Side-chain replacements in a nanobody modelled against MntR

Target, the transcriptional regulator MntR from Bacillota: MQMNESAENYLETILILSKRLPVVRSVDIAAEMNFKKSSISVAMKHLRENGYIKVSEAGFITLTKRGLSIAEMIYERHTFLTGWLTALGVDHETAAKDACRMEHVISPDSFAAIKHFVTKSGPEH

Starting binder, a 115-residue nanobody: QLQLVESGGGLVQAGGSMRLSCAASRNTGRYLVGWHRQAPGKQRELVAKILGFFTDYADSVKGRFTISRDNTKNTVYLQMNSLKVEDTAVYYCAARNVVTGRGYWGQGTQVTVSS

Structure prediction before any mutation:
């Protein structure tokens, strides 16, 4: 797969912004990621051309079904890994940064195994 | 030692909403916290769980139930919408220390959904 970490980060960011903004625009993404608008414009063109997002004539960005599937996967990994590392005692800022790096490189099978081990039900007492 | 006290259960009509609360004796940010339920004659089942901002749900409740946490009140919530008769059960809050694996249960709160 040629979906890179940058593309996955953009899709996750669009999902996060869509949870708190009525519409998502390129300027919102640029502000959230602290990137130049020209870099965002190139990335959005790439994502649109590959079927991950749609852009309305007003400039409103939405995830396609394909883009949403990837964004939700990365978001789950991010939130779980951050929560797990923090619970192990890692400072939250460090945990979030490390989770951000891990979420793109871990295989689905490995993530599922870790998640199952950490979140298995049945506390002993 | 962690103590958990559930509240908010009761009788509700099908299609209605109810919010359960799980008050903890200390911050639960480093615990895996879950809501479980047990209907008469059935095994206890996990309904929802939260760790930090991570949440996950049983398939039977996805889209209808939302787990959340308020760290300023040491409280975990279960917002239950579009309730069905099948949701009738005793609901238990449980927490597990991620490092030690030690677990804690609340006393349970009855939820009854009438048709």
């Amino acid at each position: 797969m040629q979906m890179n970490e940058s593309a996955e980060n953009y899709l996750e960011t669009i999902l996060i912004l869509s949870k708190r903004l009525p519409v998502v625009r390129s300027v919102d993404i640029a502000a959230e990621m602290n990137f130049k608008k020209s870099s965002i414009s190139v990335a959005m063109k790439h994502l649109r051309e590959n079927g991950y997002i749609k852009v309305s004539e007003a400039g409103f960005i939405t995830l396609t079904k394909r883009g949403l599937s990837i964004a939700e996967m990365i978001y789950e990994r991010h939130t779980f890994l951050t929560g797990w590392l923090t619970a192990l005692g890692v400072d939250h800022e460090t945990a979030a940064k490390d989770a951000c790096r891990m979420e793109h490189v871990i295989s689905p099978d490995s993530f599922a195994a870790i998640k199952h081990f950490v979140t298995k039900s049945g506390p002993e007492h | 030692q962690l103590q958990l006290v559930e509240s908010g259960g009761g009788l509700v009509q099908a299609g209605g909403s109810m919010r359960l609360s799980c008050a903890a004796s200390r911050n639960t940010g480093r615990y895996l916290v879950g809501w479980h339920r047990q209907a008469p004659g059935k095994q206890r089942e996990l309904v929802a769980k939260i760790l930090g901002f991570f949440t996950d749900y049983a398939d039977s409740v996805k889209g209808r139930f939302t787990i959340s946490r308020d760290n300023t009140k040491n409280t975990v919530y279960l917002q239950m919408n579009s309730l069905k008769v099948e949701d009738t059960a005793v609901y238990y809050c449980a927490a597990r220390n991620v490092v030690t694996g030690r677990g804690y249960w609340g006393q349970g709160t009855q939820v009854t959904v009438s048709s």

The site comprised two helical stretches of the target, Glu76 to Leu88 and Lys115 to Thr119, and the loops following them. From the binder's CDR2, Leu51, Phe53 and Phe54 lay along the first stretch, while Lys49 hydrogen-bonded to target Thr119 in the second. CDR1 and CDR3 each reached both stretches, and framework Trp105 rested against target Pro123. Residues were numbered sequentially along each chain, not by an antibody scheme.

All structures and effects were determined by computation rather than by experiment. In each round, a variant was compared with its parent, the best design up to that point.

Round 1. When Lys49 to Asn was put into CDR2, predicted affinity for the target rose sharply. Lysine had lain against target Thr119 and hydrogen-bonded to both its side chain and its backbone, whereas asparagine kept only the backbone bond. The contacts alone did not explain the gain, although a short, neutral amide may have been easier to accommodate than a long, charged chain. This variant became the parent.

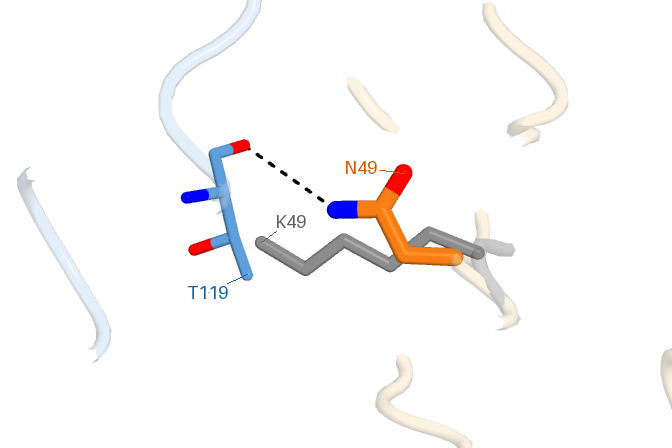
Lys49 to Asn beside target Thr119, with the old side chain in gray, the new one in orange and the target in blue. Dashes in these pictures mark polar contacts in a single prediction; the text goes by what most predictions agree on, which may be fewer bonds.

Round 2. Binding was evaluated for Asn49 to Gly, which was predicted to hurt it severely. The hydrogen bond to the backbone of target Thr119 disappeared, and glycine made no lasting contact in its place. Loss of that bond, perhaps with added flexibility in CDR2, was the likely cause. Asn49 was retained.

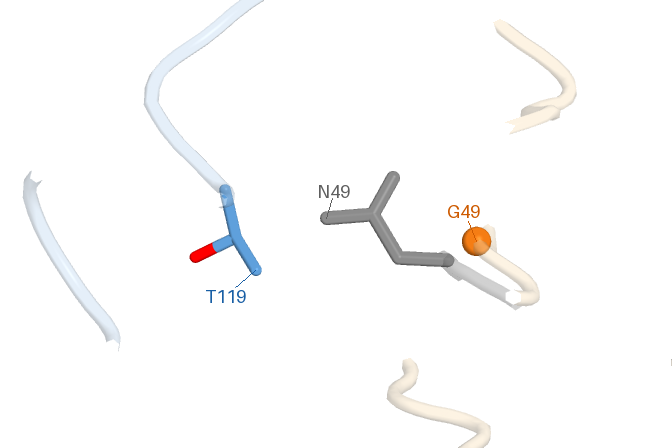
Asn49 to Gly beside target Thr119.

Round 3. Given Phe54 to Leu in CDR2 and Val98 to Trp in CDR3, modelled binding dropped steeply. In the parent, Phe54 had contacted target Glu76, Thr79, Phe80 and Lys115, and Val98 had sat against target Ala87 and Leu88. The variant could not be placed reliably on the target. Either removing a broad aromatic face or crowding a small nonpolar patch could have been responsible, and neither replacement was kept.

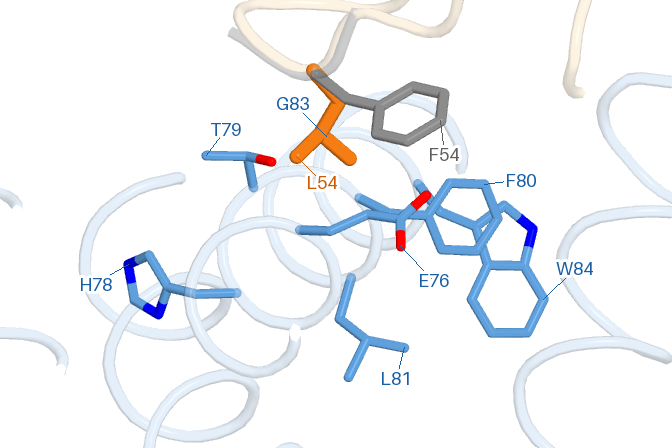
Phe54 to Leu, with the variant laid onto the parent's pose, near target residues including Glu76, Thr79 and Phe80.

Round 4. When Arg30 to Val in CDR1 and Arg102 to Tyr in CDR3 were introduced together, predicted affinity held. Valine only grazed target Ala87, against which arginine had packed. Tyr102 lay against target Glu124, replacing a marginal contact with His125, and binder Gly101 and Trp105 gained hydrogen bonds to the backbone of target Glu124 and Pro123, respectively. The added contacts with the target's terminal loop brought no net benefit, and the parent was unchanged.

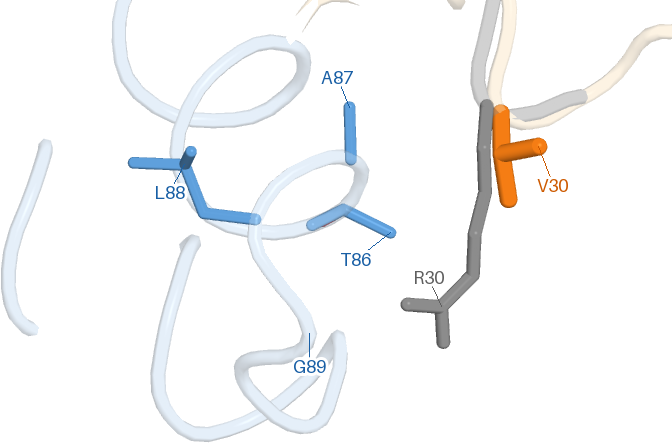
Arg30 to Val near target Thr86, Ala87, Leu88 and Gly89.

Round 5. Binding was computed for Phe54 to Trp, which helped it. Tryptophan preserved the contacts with target Glu76, Thr79, Phe80 and Lys115, extended to Thr119 and formed a hydrogen bond to Glu76. Elsewhere, binder Leu51 reached target Phe80, binder Trp105 bonded to the backbone of target Pro123, and binder Asp56 no longer sat close to the like charge of target Glu76. The indole probably suited this spot because it offered both a larger surface between the helices and a donor for the carboxylate. Trp54 was carried forward.

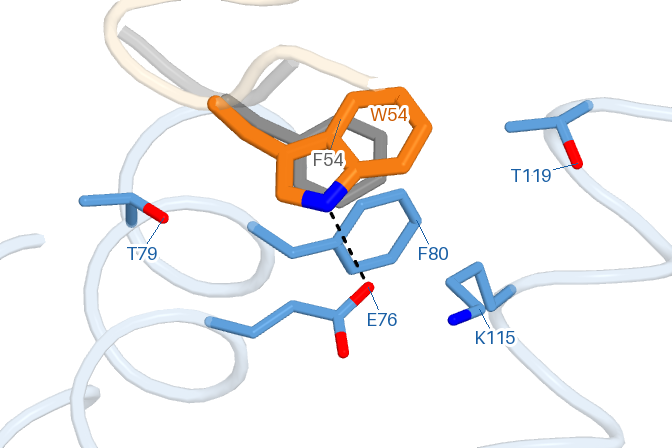
Phe54 to Trp among target Glu76, Thr79, Phe80, Lys115 and Thr119.

Round 6. With Gly29 to Leu in CDR1 and Phe53 to Glu in CDR2, predicted binding rose. Leu29 remained peripheral, brushing target Gly83 as well as the Ala87 that glycine had skirted. Glu53 rested on target Thr79 as phenylalanine had, so that contact did not require a ring. These small differences did not account for the improvement, which could not be assigned to either replacement alone. Both passed into the new parent.

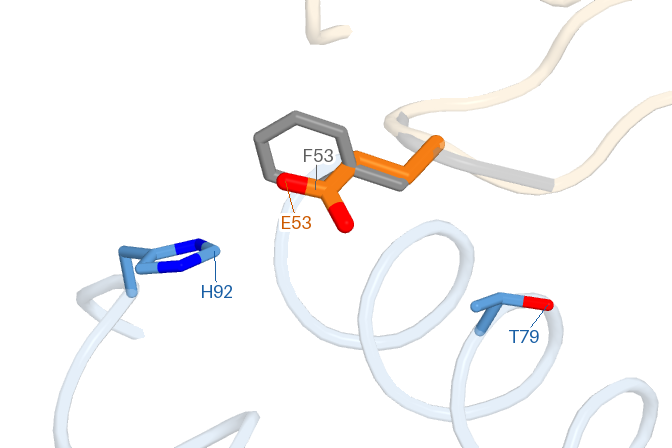
Phe53 to Glu with target Thr79 and His92.

Round 7. When Asn49 to Ser and Val98 to Asp were put into the binder, predicted affinity fell sharply. Asn49 made only slight contact with target Thr119 in this parent, while Val98 lay against target Ala87. No dependable arrangement of the variant complex emerged. Placing a carboxylate against a nonpolar patch was a plausible cost, but shortening the side chain at position 49 could also have contributed. The parent was retained.

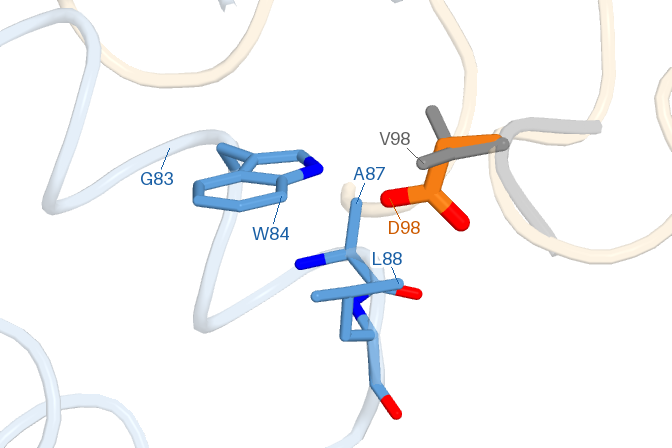
Val98 to Asp, with the variant laid onto the parent's pose, near target Gly83, Trp84, Ala87 and Leu88.

Round 8. Binding was evaluated for Trp54 to Tyr, which hurt it in the model. Tyrosine still met target Glu76, Thr79, Phe80 and Lys115, but lost the hydrogen bond to Glu76 and the reach to Thr119. New contacts from binder Arg44 to target His125 and from binder Arg96 to the backbone of target Ser121 did not compensate. The phenol apparently matched neither the span of the indole nor the placement of its donor, and Trp54 stayed.

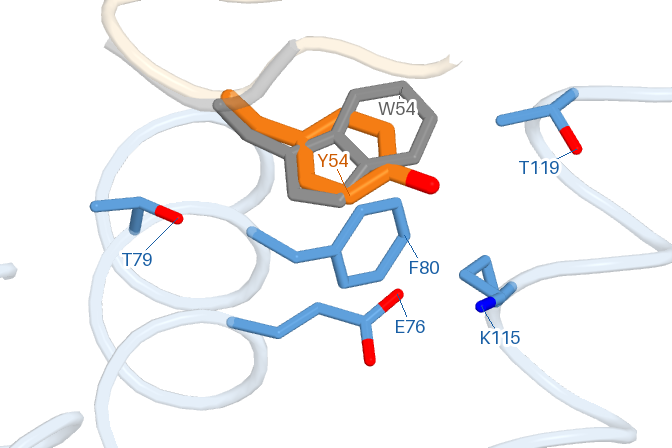
Trp54 to Tyr among target Glu76, Thr79, Phe80, Lys115 and Thr119.

Round 9. Given Gly103 to Ser in CDR3, computed binding stayed level. Glycine had only skimmed target Pro123, and serine made no persistent contact, suggesting that this position contributed little to the interface. Binder Val98 picked up a contact with target Leu88 without evident benefit. The replacement was not carried forward.

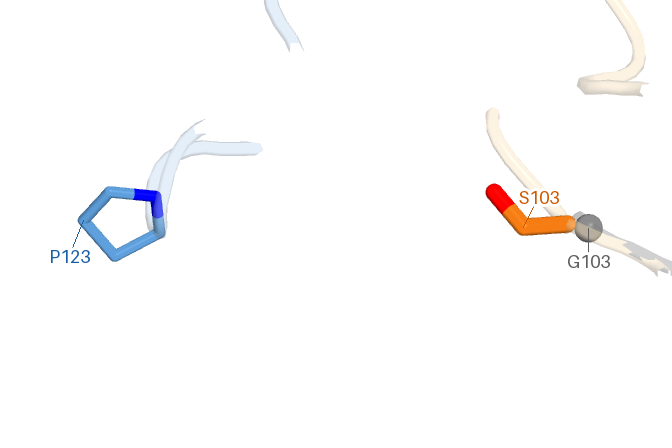
Gly103 to Ser near target Pro123.

Round 10. When Arg30 to Met and Gly103 to Met were introduced, predicted affinity was essentially unchanged. Met30 touched target Ala87 more lightly than arginine had, and Met103 lost glycine's faint contact with target Pro123 without finding another partner. Together with round 4, this suggested that the charge at position 30 was dispensable. The parent remained as it was.

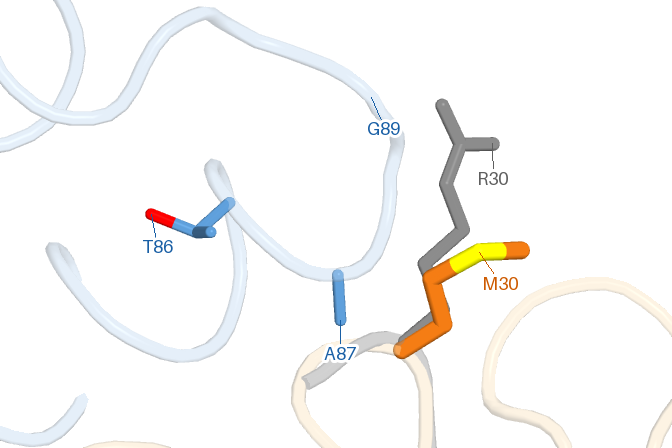
Arg30 to Met near target Thr86, Ala87 and Gly89.

Round 11. Binding was modelled for Tyr104 to Phe in CDR3, which neither helped nor hurt it. Both rings made only glancing contact with target Pro123, so the hydroxyl that distinguished them probably had no role at the interface. Tyr104 was kept.

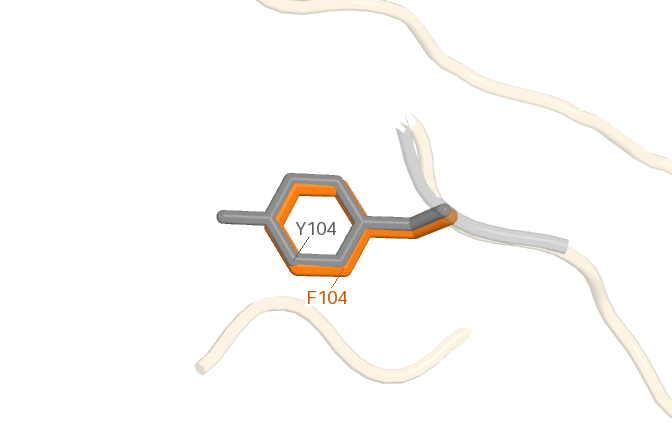
Tyr104 to Phe, with no target residue close enough to be drawn.

Round 12. With Leu32 to Asp in CDR1, predicted binding dropped. Aspartate lay against target Thr119 as leucine had, and binder Val98 gained a contact with target Val118. The penalty therefore seemed to come from the chemistry of the contact, since a carboxylate held there would shed water without gaining a charged partner on the target. Leu32 was retained.

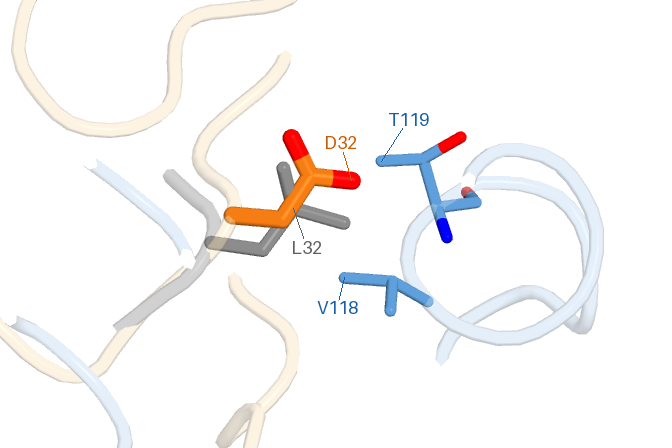
Leu32 to Asp beside target Val118 and Thr119.

Round 13. When Trp54 to Ile was put into the binder, predicted affinity fell steeply. Tryptophan had bridged the two helical stretches and hydrogen-bonded to target Glu76, whereas the isoleucine variant had no well-defined position on the target. A short, branched side chain presumably could not cover the same surface, and it offered no donor. This single replacement strengthened the case for a large aromatic residue here, and the parent stood.

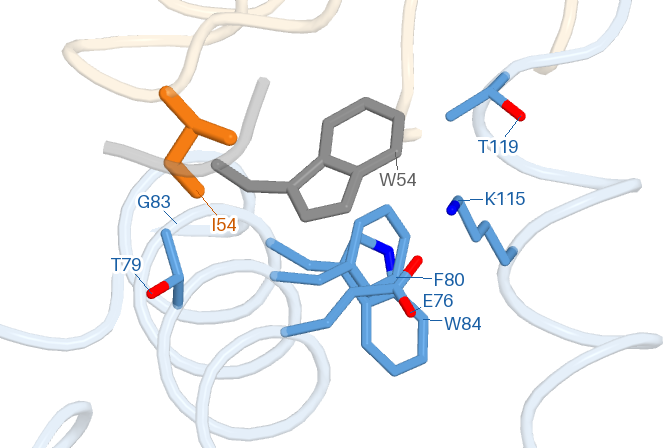
Trp54 to Ile with target residues including Glu76, Thr79, Phe80, Lys115 and Thr119.

Round 14. Binding was evaluated for Leu51 to Tyr in CDR2 with Arg96 to Ser in CDR3, a pair predicted to hurt it severely. Leu51 had nestled against target Phe80, Gly83 and Trp84, and Arg96 had hydrogen-bonded to the backbone of target Val118 and Lys120. The variant's placement was too uncertain for new contacts to be read. Tyrosine may have been too bulky for the helix face, or serine too short to reach the target backbone. Neither was kept.

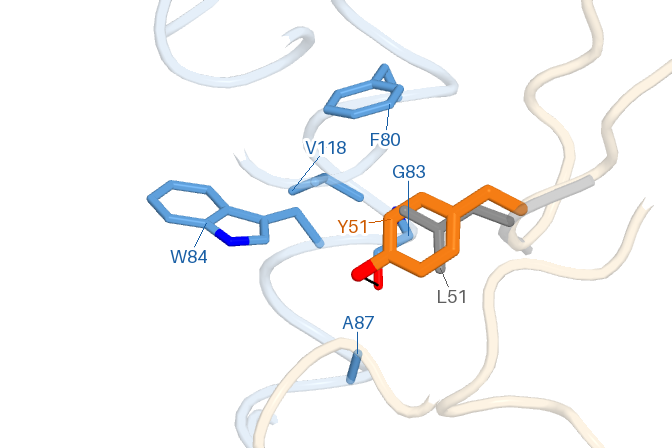
Leu51 to Tyr with target Phe80, Gly83, Trp84, Ala87 and Val118.

Round 15. Given Arg96 to Tyr and Val98 to Leu, modelled binding stayed level. Tyr96 gave up arginine's two backbone partners and lay instead against target Gly122 and Pro123, while Leu98 kept the contact with target Ala87 and added Val118. New packing may have offset the lost hydrogen bonds. Arg96 was thus replaceable, at least in this combination, but the parent was not changed.

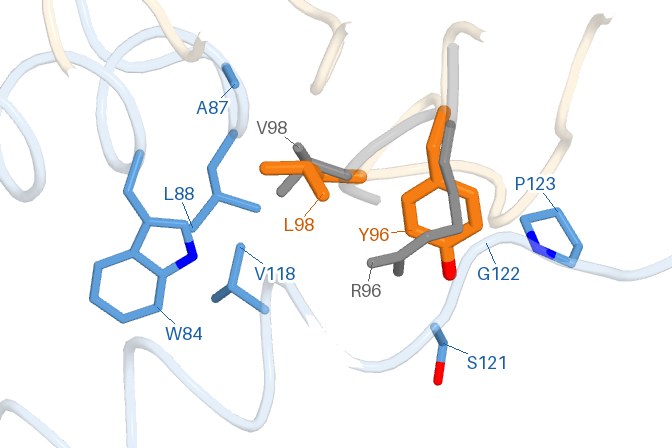
Arg96 to Tyr and Val98 to Leu with target residues including Ala87, Val118, Gly122 and Pro123.

Round 16. When Leu51 to Trp and Gly103 to Tyr were introduced, predicted affinity fell sharply. Trp51 kept leucine's contacts with target Phe80, Gly83 and Trp84, added Ala87 and Val118, and hydrogen-bonded to the Gly83 backbone. Tyr103 met target Gly122, and binder Arg96 gained a bond to the backbone of target Phe117. These richer contacts did not explain the loss. Because position 103 had tolerated serine and methionine, excess bulk at position 51 was the likelier cause, although it was not tested alone. The parent was retained.

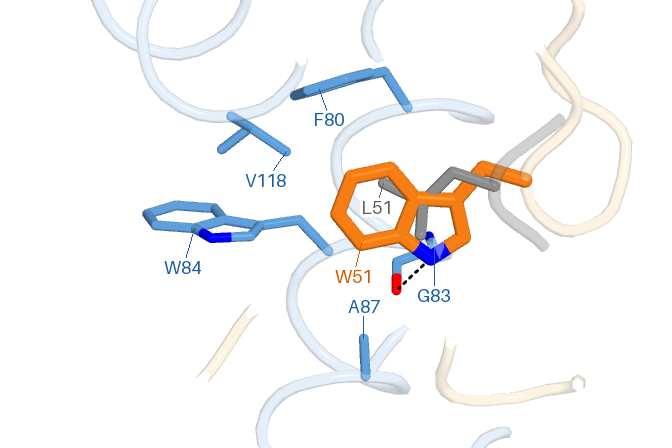
Leu51 to Trp with target Phe80, Gly83, Trp84, Ala87 and Val118.

The best design overall was the variant from round 6, which carried Gly29 to Leu, Lys49 to Asn, Phe53 to Glu and Phe54 to Trp. It was predicted to bind far better than the starting design, and its interface was modelled with confidence.

Final binder: QLQLVESGGGLVQAGGSMRLSCAASRNTLRYLVGWHRQAPGKQRELVANILGEWTDYADSVKGRFTISRDNTKNTVYLQMNSLKVEDTAVYYCAARNVVTGRGYWGQGTQVTVSS

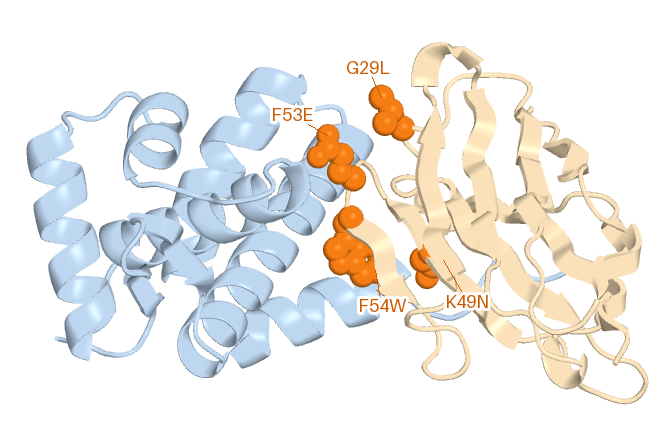
The whole final complex, with the target in pale blue, the binder in pale orange and the side chains that differ from the start as orange spheres.

Overall, the predictions favored a binder anchored by CDR2 across the target's two helical stretches. Binder position 54 called for a large aromatic side chain, preferably tryptophan, which spanned target Phe80, Lys115 and Thr119 and hydrogen-bonded to Glu76. Tyrosine there was less favorable and isoleucine much less so. Beside target Thr119, the models preferred neutral asparagine to lysine or glycine at binder position 49, and leucine to aspartate at position 32. Leu29 and Glu53 were favored as a pair.

Modestly sized aliphatic side chains appeared to suit the nonpolar helix face from target Phe80 to Leu88: leucine at binder position 51, valine or leucine at 98, and the unvaried valine at 99. Every variant with an aromatic residue at 51, or with tryptophan or aspartate at 98, fared far worse, so the predictions argued against these choices, though each came with a second replacement. Binder position 96 seemed to be served by arginine bonding to the target backbone or, alongside Leu98, by tyrosine lying on the adjoining loop. Replacements at binder positions 30 and 102 to 104 offered no predicted gain, even when they added contacts with the target's terminal loop.